# Antibody Fv variants against a bacterial DUF2750 domain-containing protein

Target, a bacterial DUF2750 domain-containing protein: MKKQNIQNSSYLQRERNFLSTITSEDTFQVIIGNDGSSTLLLWQDEYYMESYLNSCKTPIRLNKVDTVYFLKWMKENHQEMNYAIHPAFGQESPKLSTKELSEKIIEKMESDGDFYDTLRANNLL

Starting Fv, numbered sequentially along each chain: VH: EVQLVQSGAEVKKPGSSVKVSCKASGGSVSILIISWVRQAPGQGLEWMGGIIFSYGTANYAQKFQGRVTITADESTSTAYMELSSLRSEDTAVYYCARSTPKNSRVLGSWGQGTLVTVSS VL: NFMLTQPHSVSESPGKTVTISCTRSSGNINSGNFYWYQQRPGSAPTTVIYRGTYRASGVPDRFSGSIDSSSNSASLTISGLKTEDEADYYCQSYDKSLRTFVFGGGTKLTVL

This is the structural model for those sequences.
């Protein structure tokens, strides 16, 4: 799969790729960019993050976070943040609330298997 | 594709403790879910407990609560099961087994087993 | 909170068909939460059936799983029996309320 195809795709396709990648057993993590605004920038892969940063040049603080810890962090400490999934420079980047984003991630995990139920049973979510 | 290799057989006295290791290798996975299952000679399979490596939270079967401790070392991809206050009835083969996040209700890969013999 | 009951042993001749039952004592059986393992002598168990009816990779088509809601039971059926099928077979389900794996007592299959 060519990453450039995803980078140039519609928001809906970028969102689907983001959700599938951050819930993949191989890449169970999120890249978070903080530019000082009330909106956090999210990427599933360094290729897309680097493409955005190279075009933007605005200082952005970056973190990589395990997807479960990201969900837990959203639920416990940052309920009023907005999130932009896979922003692409020069394209519209819809903002999601904590509720909207967390529900999308959980729905993806539930459609993929048993892991969400297991996390809840272990008091992790 | 993930392989589980356990530590060798042990002979223990009643009242002592045993700690069995289970090293996961192969595959490229960020989430390891390991369970411990024992089987006494001529008997069935009995689940003892499990752990999710990244989150460190162990869950135990009620029968073993207070006697079993399950831990993980993420840097070496190794799980440990320690069973204390050993009795002759604890003589068994101890298996580790792995679930995946997508299939966390089944034990898809198993270690070779570790025989623990408790005798005086 | 539930138990899984299997016959202690079954036997049958090569080429024939055997069915191993597994009955859940309380609560409704759910195919999405039922698994079968094969354990040959001296070896660790291996999974043969996932989620009631799906064969694990490498498992021959002659192995099949089914669920019967009216009797609250699952079945493992092995057709065209071969001597290599001689093993212990365990059913298993997950108890969400206790967060535990529940095994049946096991069934010894002898191929005469």

All structures and binding outcomes here were predicted computationally, and none came from an assay.

## Round 1: heavy-chain S104K

Lysine replaced S104 in CDR-H3, which had packed against and hydrogen-bonded to target T118. Computed binding went down sharply, and the starting design remained the current lead. The variant could not be placed reliably; lysine was probably too long to sit against this target helix.

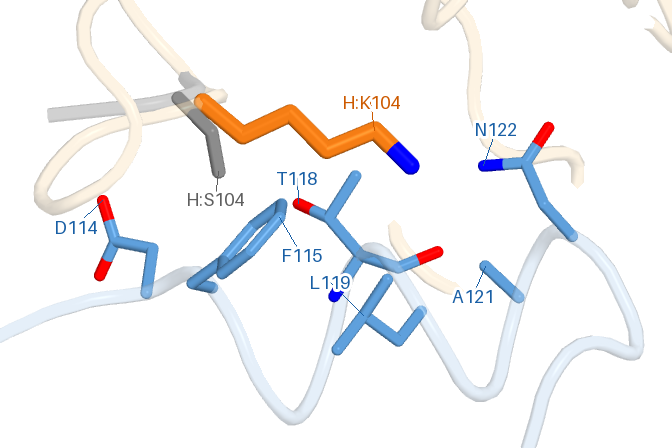
Heavy-chain S104K overlaid on the earlier pose, with the old side chain gray, the new one orange and target residues, including D114 and T118, blue. These views use one predicted model apiece and draw its polar contacts as dashes; the description keeps to bonds found in a majority of the models.

## Round 2: heavy-chain K102Y

K102 in CDR-H3, changed here to tyrosine, had touched target D112 and shared a backbone hydrogen bond with target D114. The variant was far inferior by the score and was dropped. Its pose was uncertain, but losing a positive charge beside two aspartates was a plausible cause.

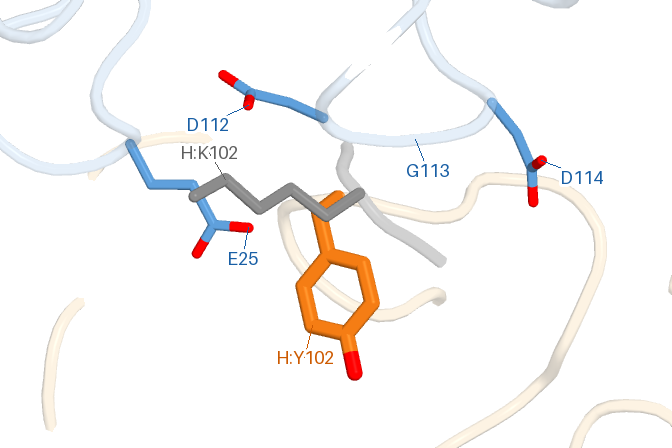
Heavy-chain K102Y overlaid on the earlier pose, near target E25, D112 and D114.

## Round 3: heavy-chain K102H

Histidine replaced the same lysine beside target D112 and D114. The substitution was predicted to be very harmful, so lysine stayed. No dependable pose emerged. Being shorter and mostly neutral, histidine presumably complemented the acidic loop poorly.

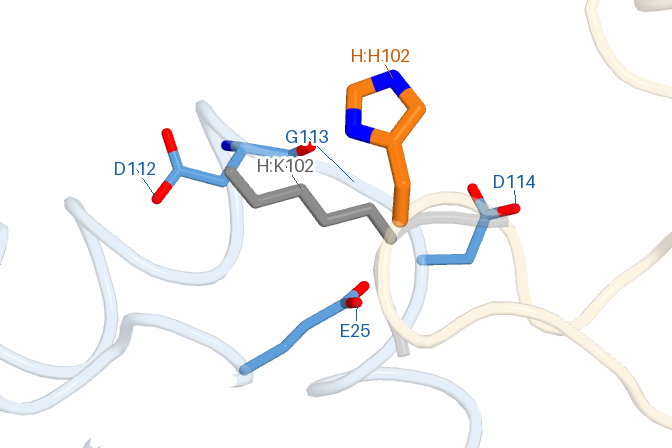
Heavy-chain K102H overlaid on the earlier pose, near target D112, G113 and D114.

## Round 4: heavy-chain Y55D

Y55 in CDR-H2 had hydrogen-bonded to target D66 and lain against target D66, V68, Y69, L119 and L124. With aspartate there, the Fv was predicted to bind more weakly and was set aside. Its contacts were unresolved, though a short acid would likely cover little of this hydrophobic patch and repel target D66.

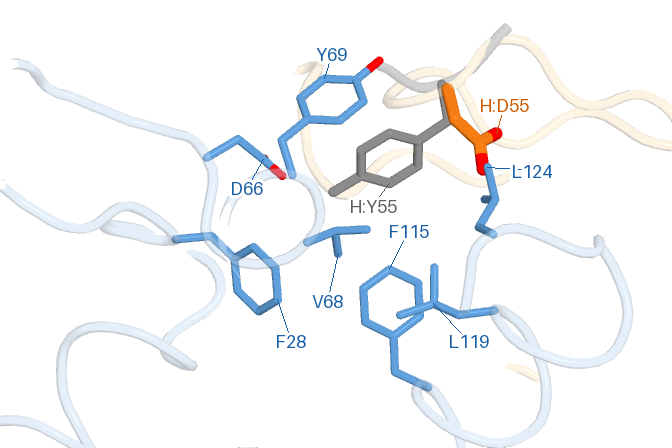
Heavy-chain Y55D overlaid on the earlier pose, near target D66, V68 and Y69.

## Round 5: heavy-chain I52T

Threonine replaced I52 in CDR-H2, which had only grazed target T118, L119, N122 and L124. Computed binding fell steeply, and isoleucine was kept. The variant had no reliable placement, and such faint original contacts did not explain so large a loss. Isoleucine may have supported the loop's shape.

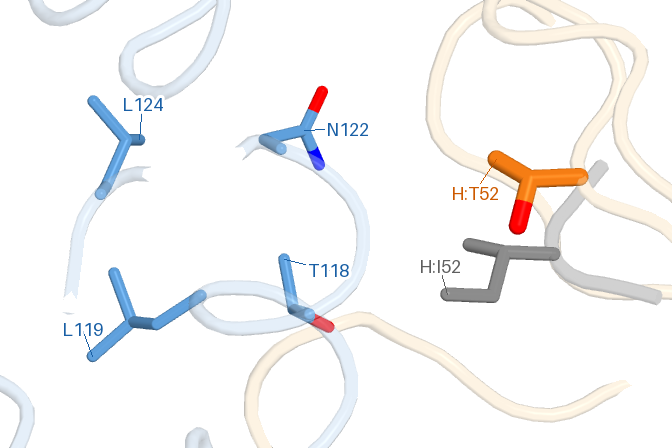
Heavy-chain I52T with target T118, L119, N122 and L124.

## Round 6: heavy-chain I33Y

I33 in CDR-H1, which had rested against target F115, became tyrosine. The result was inferior by the score and was not retained. The model did not settle on a pose; the larger ring perhaps crowded the target phenylalanine.

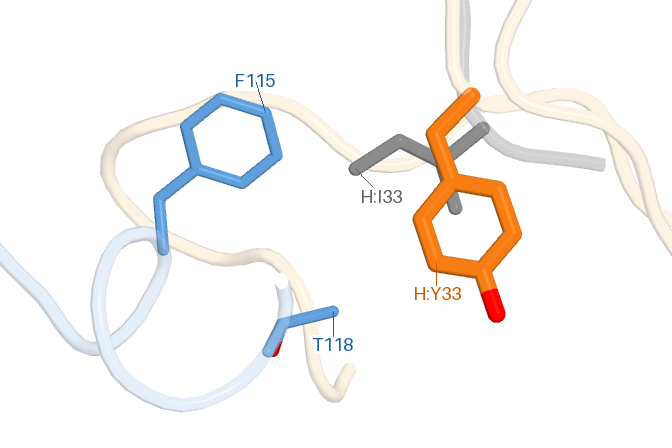
Heavy-chain I33Y beside target F115 and T118.

## Round 7: heavy-chain S30Q

Glutamine replaced S30 in CDR-H1, which had hydrogen-bonded to the backbone of target E25. The modelled interface improved, making this variant the current lead.

Q30 lay against target F28 and hydrogen-bonded to its backbone. Heavy-chain I31 took over the backbone bond to target E25 and packed there, while heavy-chain K102 lost its backbone bond to target D114. Glutamine's longer reach seemingly added an anchor without leaving target E25 unpaired.

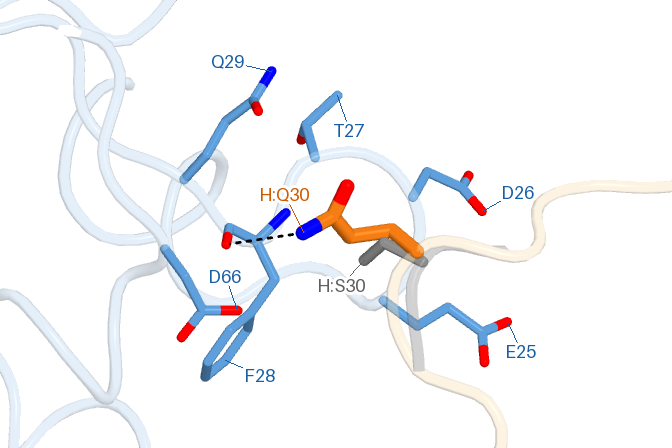
Heavy-chain S30Q with target E25, F28 and D66.

## Round 8: heavy-chain P101Y

P101 in CDR-H3 had contacted target E25 and F115, sharing a backbone hydrogen bond with the latter. Tyrosine here was predicted to be harmless but no real help, and was not carried forward.

Y101 touched target T23, E25, F28 and F115 and hydrogen-bonded to the T23 backbone, while heavy-chain S104 gained hydrogen bonds to target D114. Losing the backbone bond to target F115 may have offset these gains.

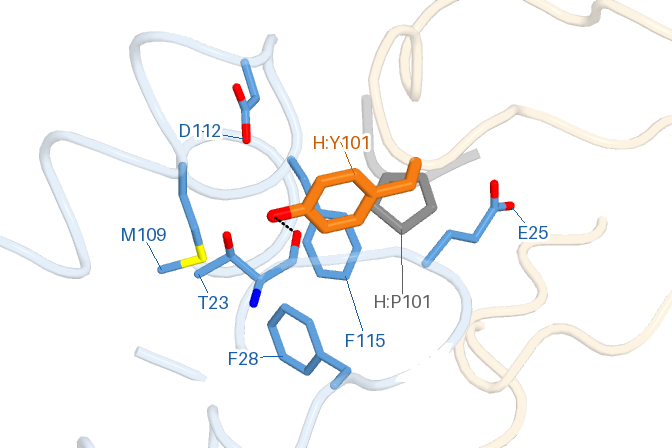
Heavy-chain P101Y among target T23, E25, F28 and F115.

## Round 9: heavy-chain P101L

Leucine replaced the same proline next to target E25 and F115. Computed binding went up, and P101L joined S30Q in the current lead.

L101 kept the backbone bond to target F115 and nestled among target F28, F115 and L119, a hydrophobic cluster that probably suited its aliphatic side chain. Heavy-chain I52, T57 and N59 gained contacts with target N122. Meanwhile, heavy-chain I31 and I33 stopped packing against target F115, and I31 lost its backbone bond to target E25.

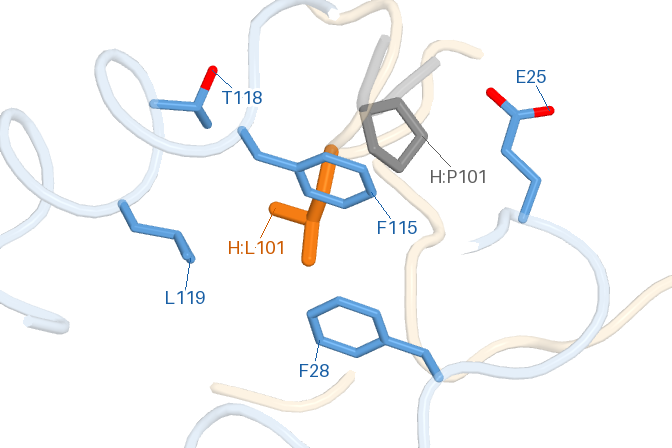
Heavy-chain P101L among target F28, F115 and L119.

## Round 10: heavy-chain S104K

In the current lead, S104 still engaged target T118 and also made a backbone hydrogen bond to target D114. Lysine in this background was far inferior by the score and was discarded. Again no trustworthy pose resulted, suggesting that the site still lacked room.

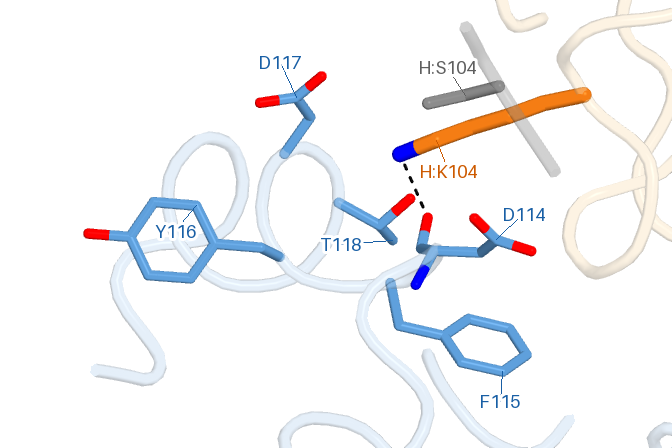
Heavy-chain S104K near target D114, D117 and T118.

## Round 11: heavy-chain S104R

Arginine replaced the serine bonded to target D114 and T118. The Fv was predicted to bind much more weakly, so serine remained. Its binding geometry was undetermined. With both long basic residues disfavored despite nearby acids, fit appeared to outweigh charge here.

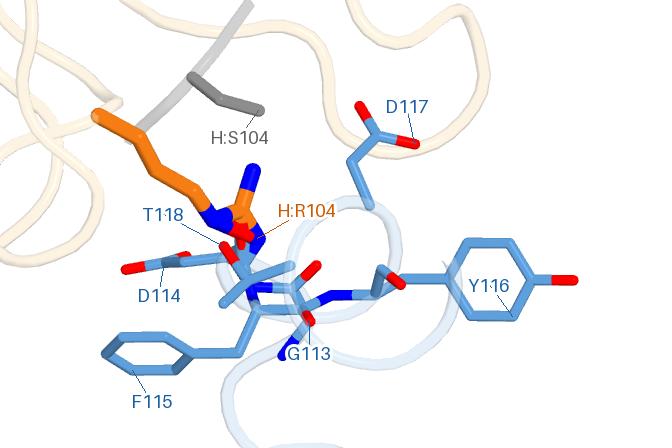
Heavy-chain S104R near target D114, F115, D117 and T118.

## Round 12: heavy-chain K102N

K102 by now formed a salt bridge with target D112, touched target E25 and F115, and had regained its backbone bond to target D114. With asparagine, computed binding dropped greatly, leaving the current lead unchanged. New contacts could not be assigned, but a short, neutral amide likely lacked both the reach and the charge.

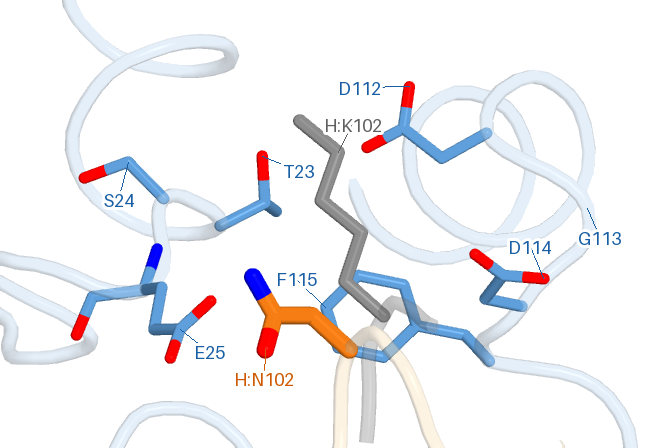
Heavy-chain K102N with target E25, D112, D114 and F115.

## Round 13: heavy-chain R105Y

Tyrosine replaced R105 in CDR-H3, which had formed salt bridges with target D114 and D117, plus packing and a backbone hydrogen bond with D114. The variant was predicted to bind more tightly and became the current lead.

Y105 simply leaned on target D114, and light-chain K96 lost its packing against target D117 while keeping their salt bridge. These contacts did not explain the gain.

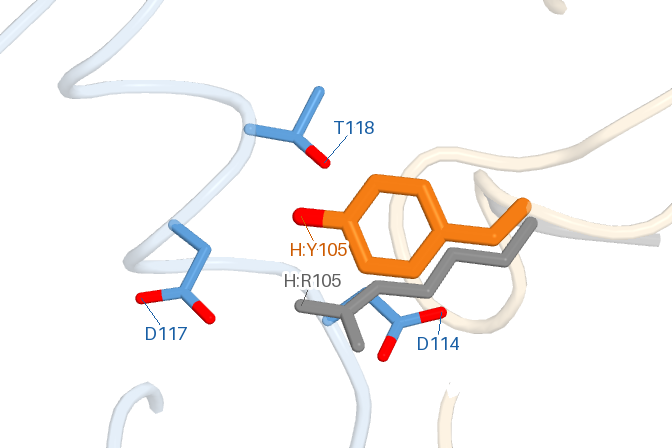
Heavy-chain R105Y beside target D114, D117 and T118.

## Round 14: heavy-chain Y55V

Y55, which had hydrogen-bonded to target D66 and covered target D66, V68, Y69 and L124, became valine. The modelled interface deteriorated severely, and tyrosine was retained.

V55 reached only target L124. Heavy-chain Q30 lost its hydrogen bond to target F28, and heavy-chain T57 and N59 lost their contacts with target N122. Hydrophobicity alone apparently could not replace the ring's span and hydroxyl.

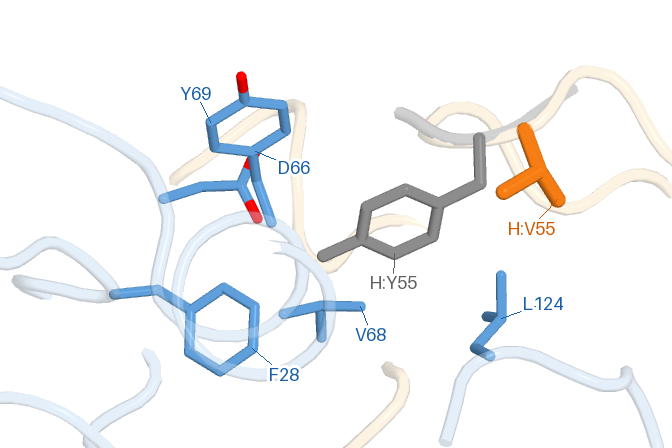
Heavy-chain Y55V with target D66, V68, Y69 and L124.

## Round 15: heavy-chain K102Y

Tyrosine again replaced K102, which had bridged to target D112 and contacted target E25, D114 and F115. The substitution was predicted to be harmful and was not kept.

Y102 preserved the backbone bond to target D114, touched target E25, D112, G113 and F115, and hydrogen-bonded to D112. Heavy-chain L101 traded target F28 for T118, and heavy-chain N103 lost its hydrogen bond to target E25. A neutral hydrogen bond probably compensated poorly for the salt bridge.

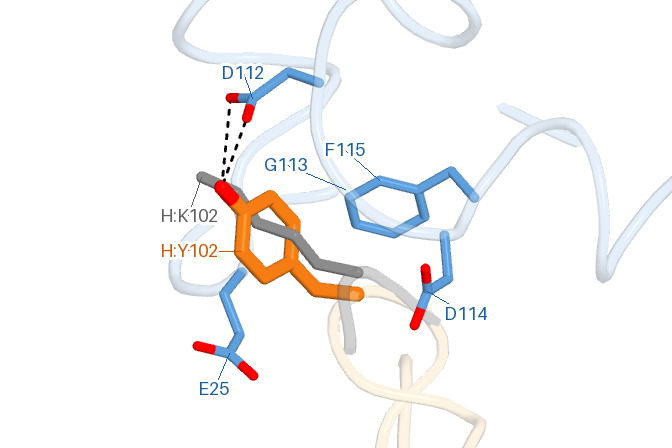
Heavy-chain K102Y among target E25, D112, G113 and F115.

## Round 16: light-chain R99N

Asparagine replaced R99 in CDR-L3, which had rested on target A121 and hydrogen-bonded to its backbone. Computed binding was about the same, and the current lead stood. N99 kept the hydrogen bond without the packing, suggesting that arginine's length and charge mattered little.

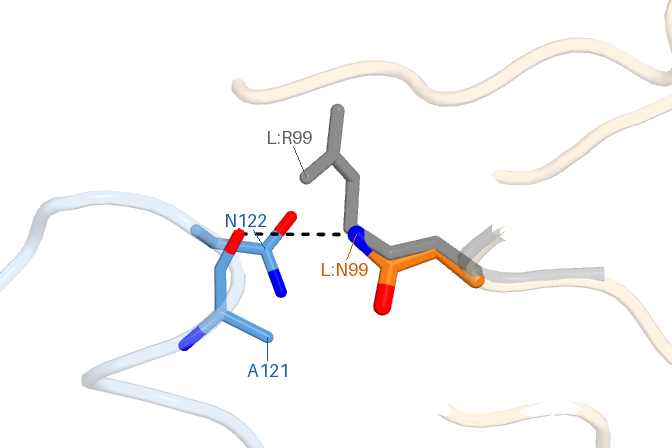
Light-chain R99N beside target A121 and N122.

## The final lead and what the predictions favored

The best design carried heavy-chain S30Q/P101L/R105Y and was far superior to the start by the score.

Final Fv: VH: EVQLVQSGAEVKKPGSSVKVSCKASGGSVQILIISWVRQAPGQGLEWMGGIIFSYGTANYAQKFQGRVTITADESTSTAYMELSSLRSEDTAVYYCARSTLKNSYVLGSWGQGTLVTVSS VL: NFMLTQPHSVSESPGKTVTISCTRSSGNINSGNFYWYQQRPGSAPTTVIYRGTYRASGVPDRFSGSIDSSSNSASLTISGLKTEDEADYYCQSYDKSLRTFVFGGGTKLTVL

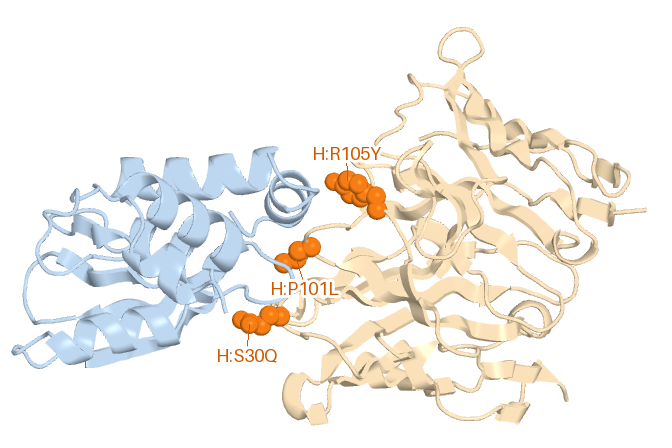
The final complex, with the target pale blue, the Fv pale orange and the heavy-chain S30Q/P101L/R105Y side chains as orange spheres.

The heavy chain carried most of the modelled interface. In CDR-H3, the predictions favored leucine at 101 for the target's F28, F115 and L119 cluster, a long positive side chain at 102 for target D112, and a small hydrogen-bonding serine at 104 against target T118. In the other heavy-chain loops, they favored tyrosine at 55 across target D66, V68 and Y69, and glutamine at 30 reaching the backbone of target F28. Light-chain 99 accepted either hydrogen-bond donor tried.

On the heavy chain, the predictions disfavored long basic residues at 104, neutral ones at 102, short ones at 55, threonine at 52 and tyrosine at 33. Although the site was acidic, positive charge was not preferred everywhere: at heavy-chain 105, tyrosine outranked a salt-bridging arginine.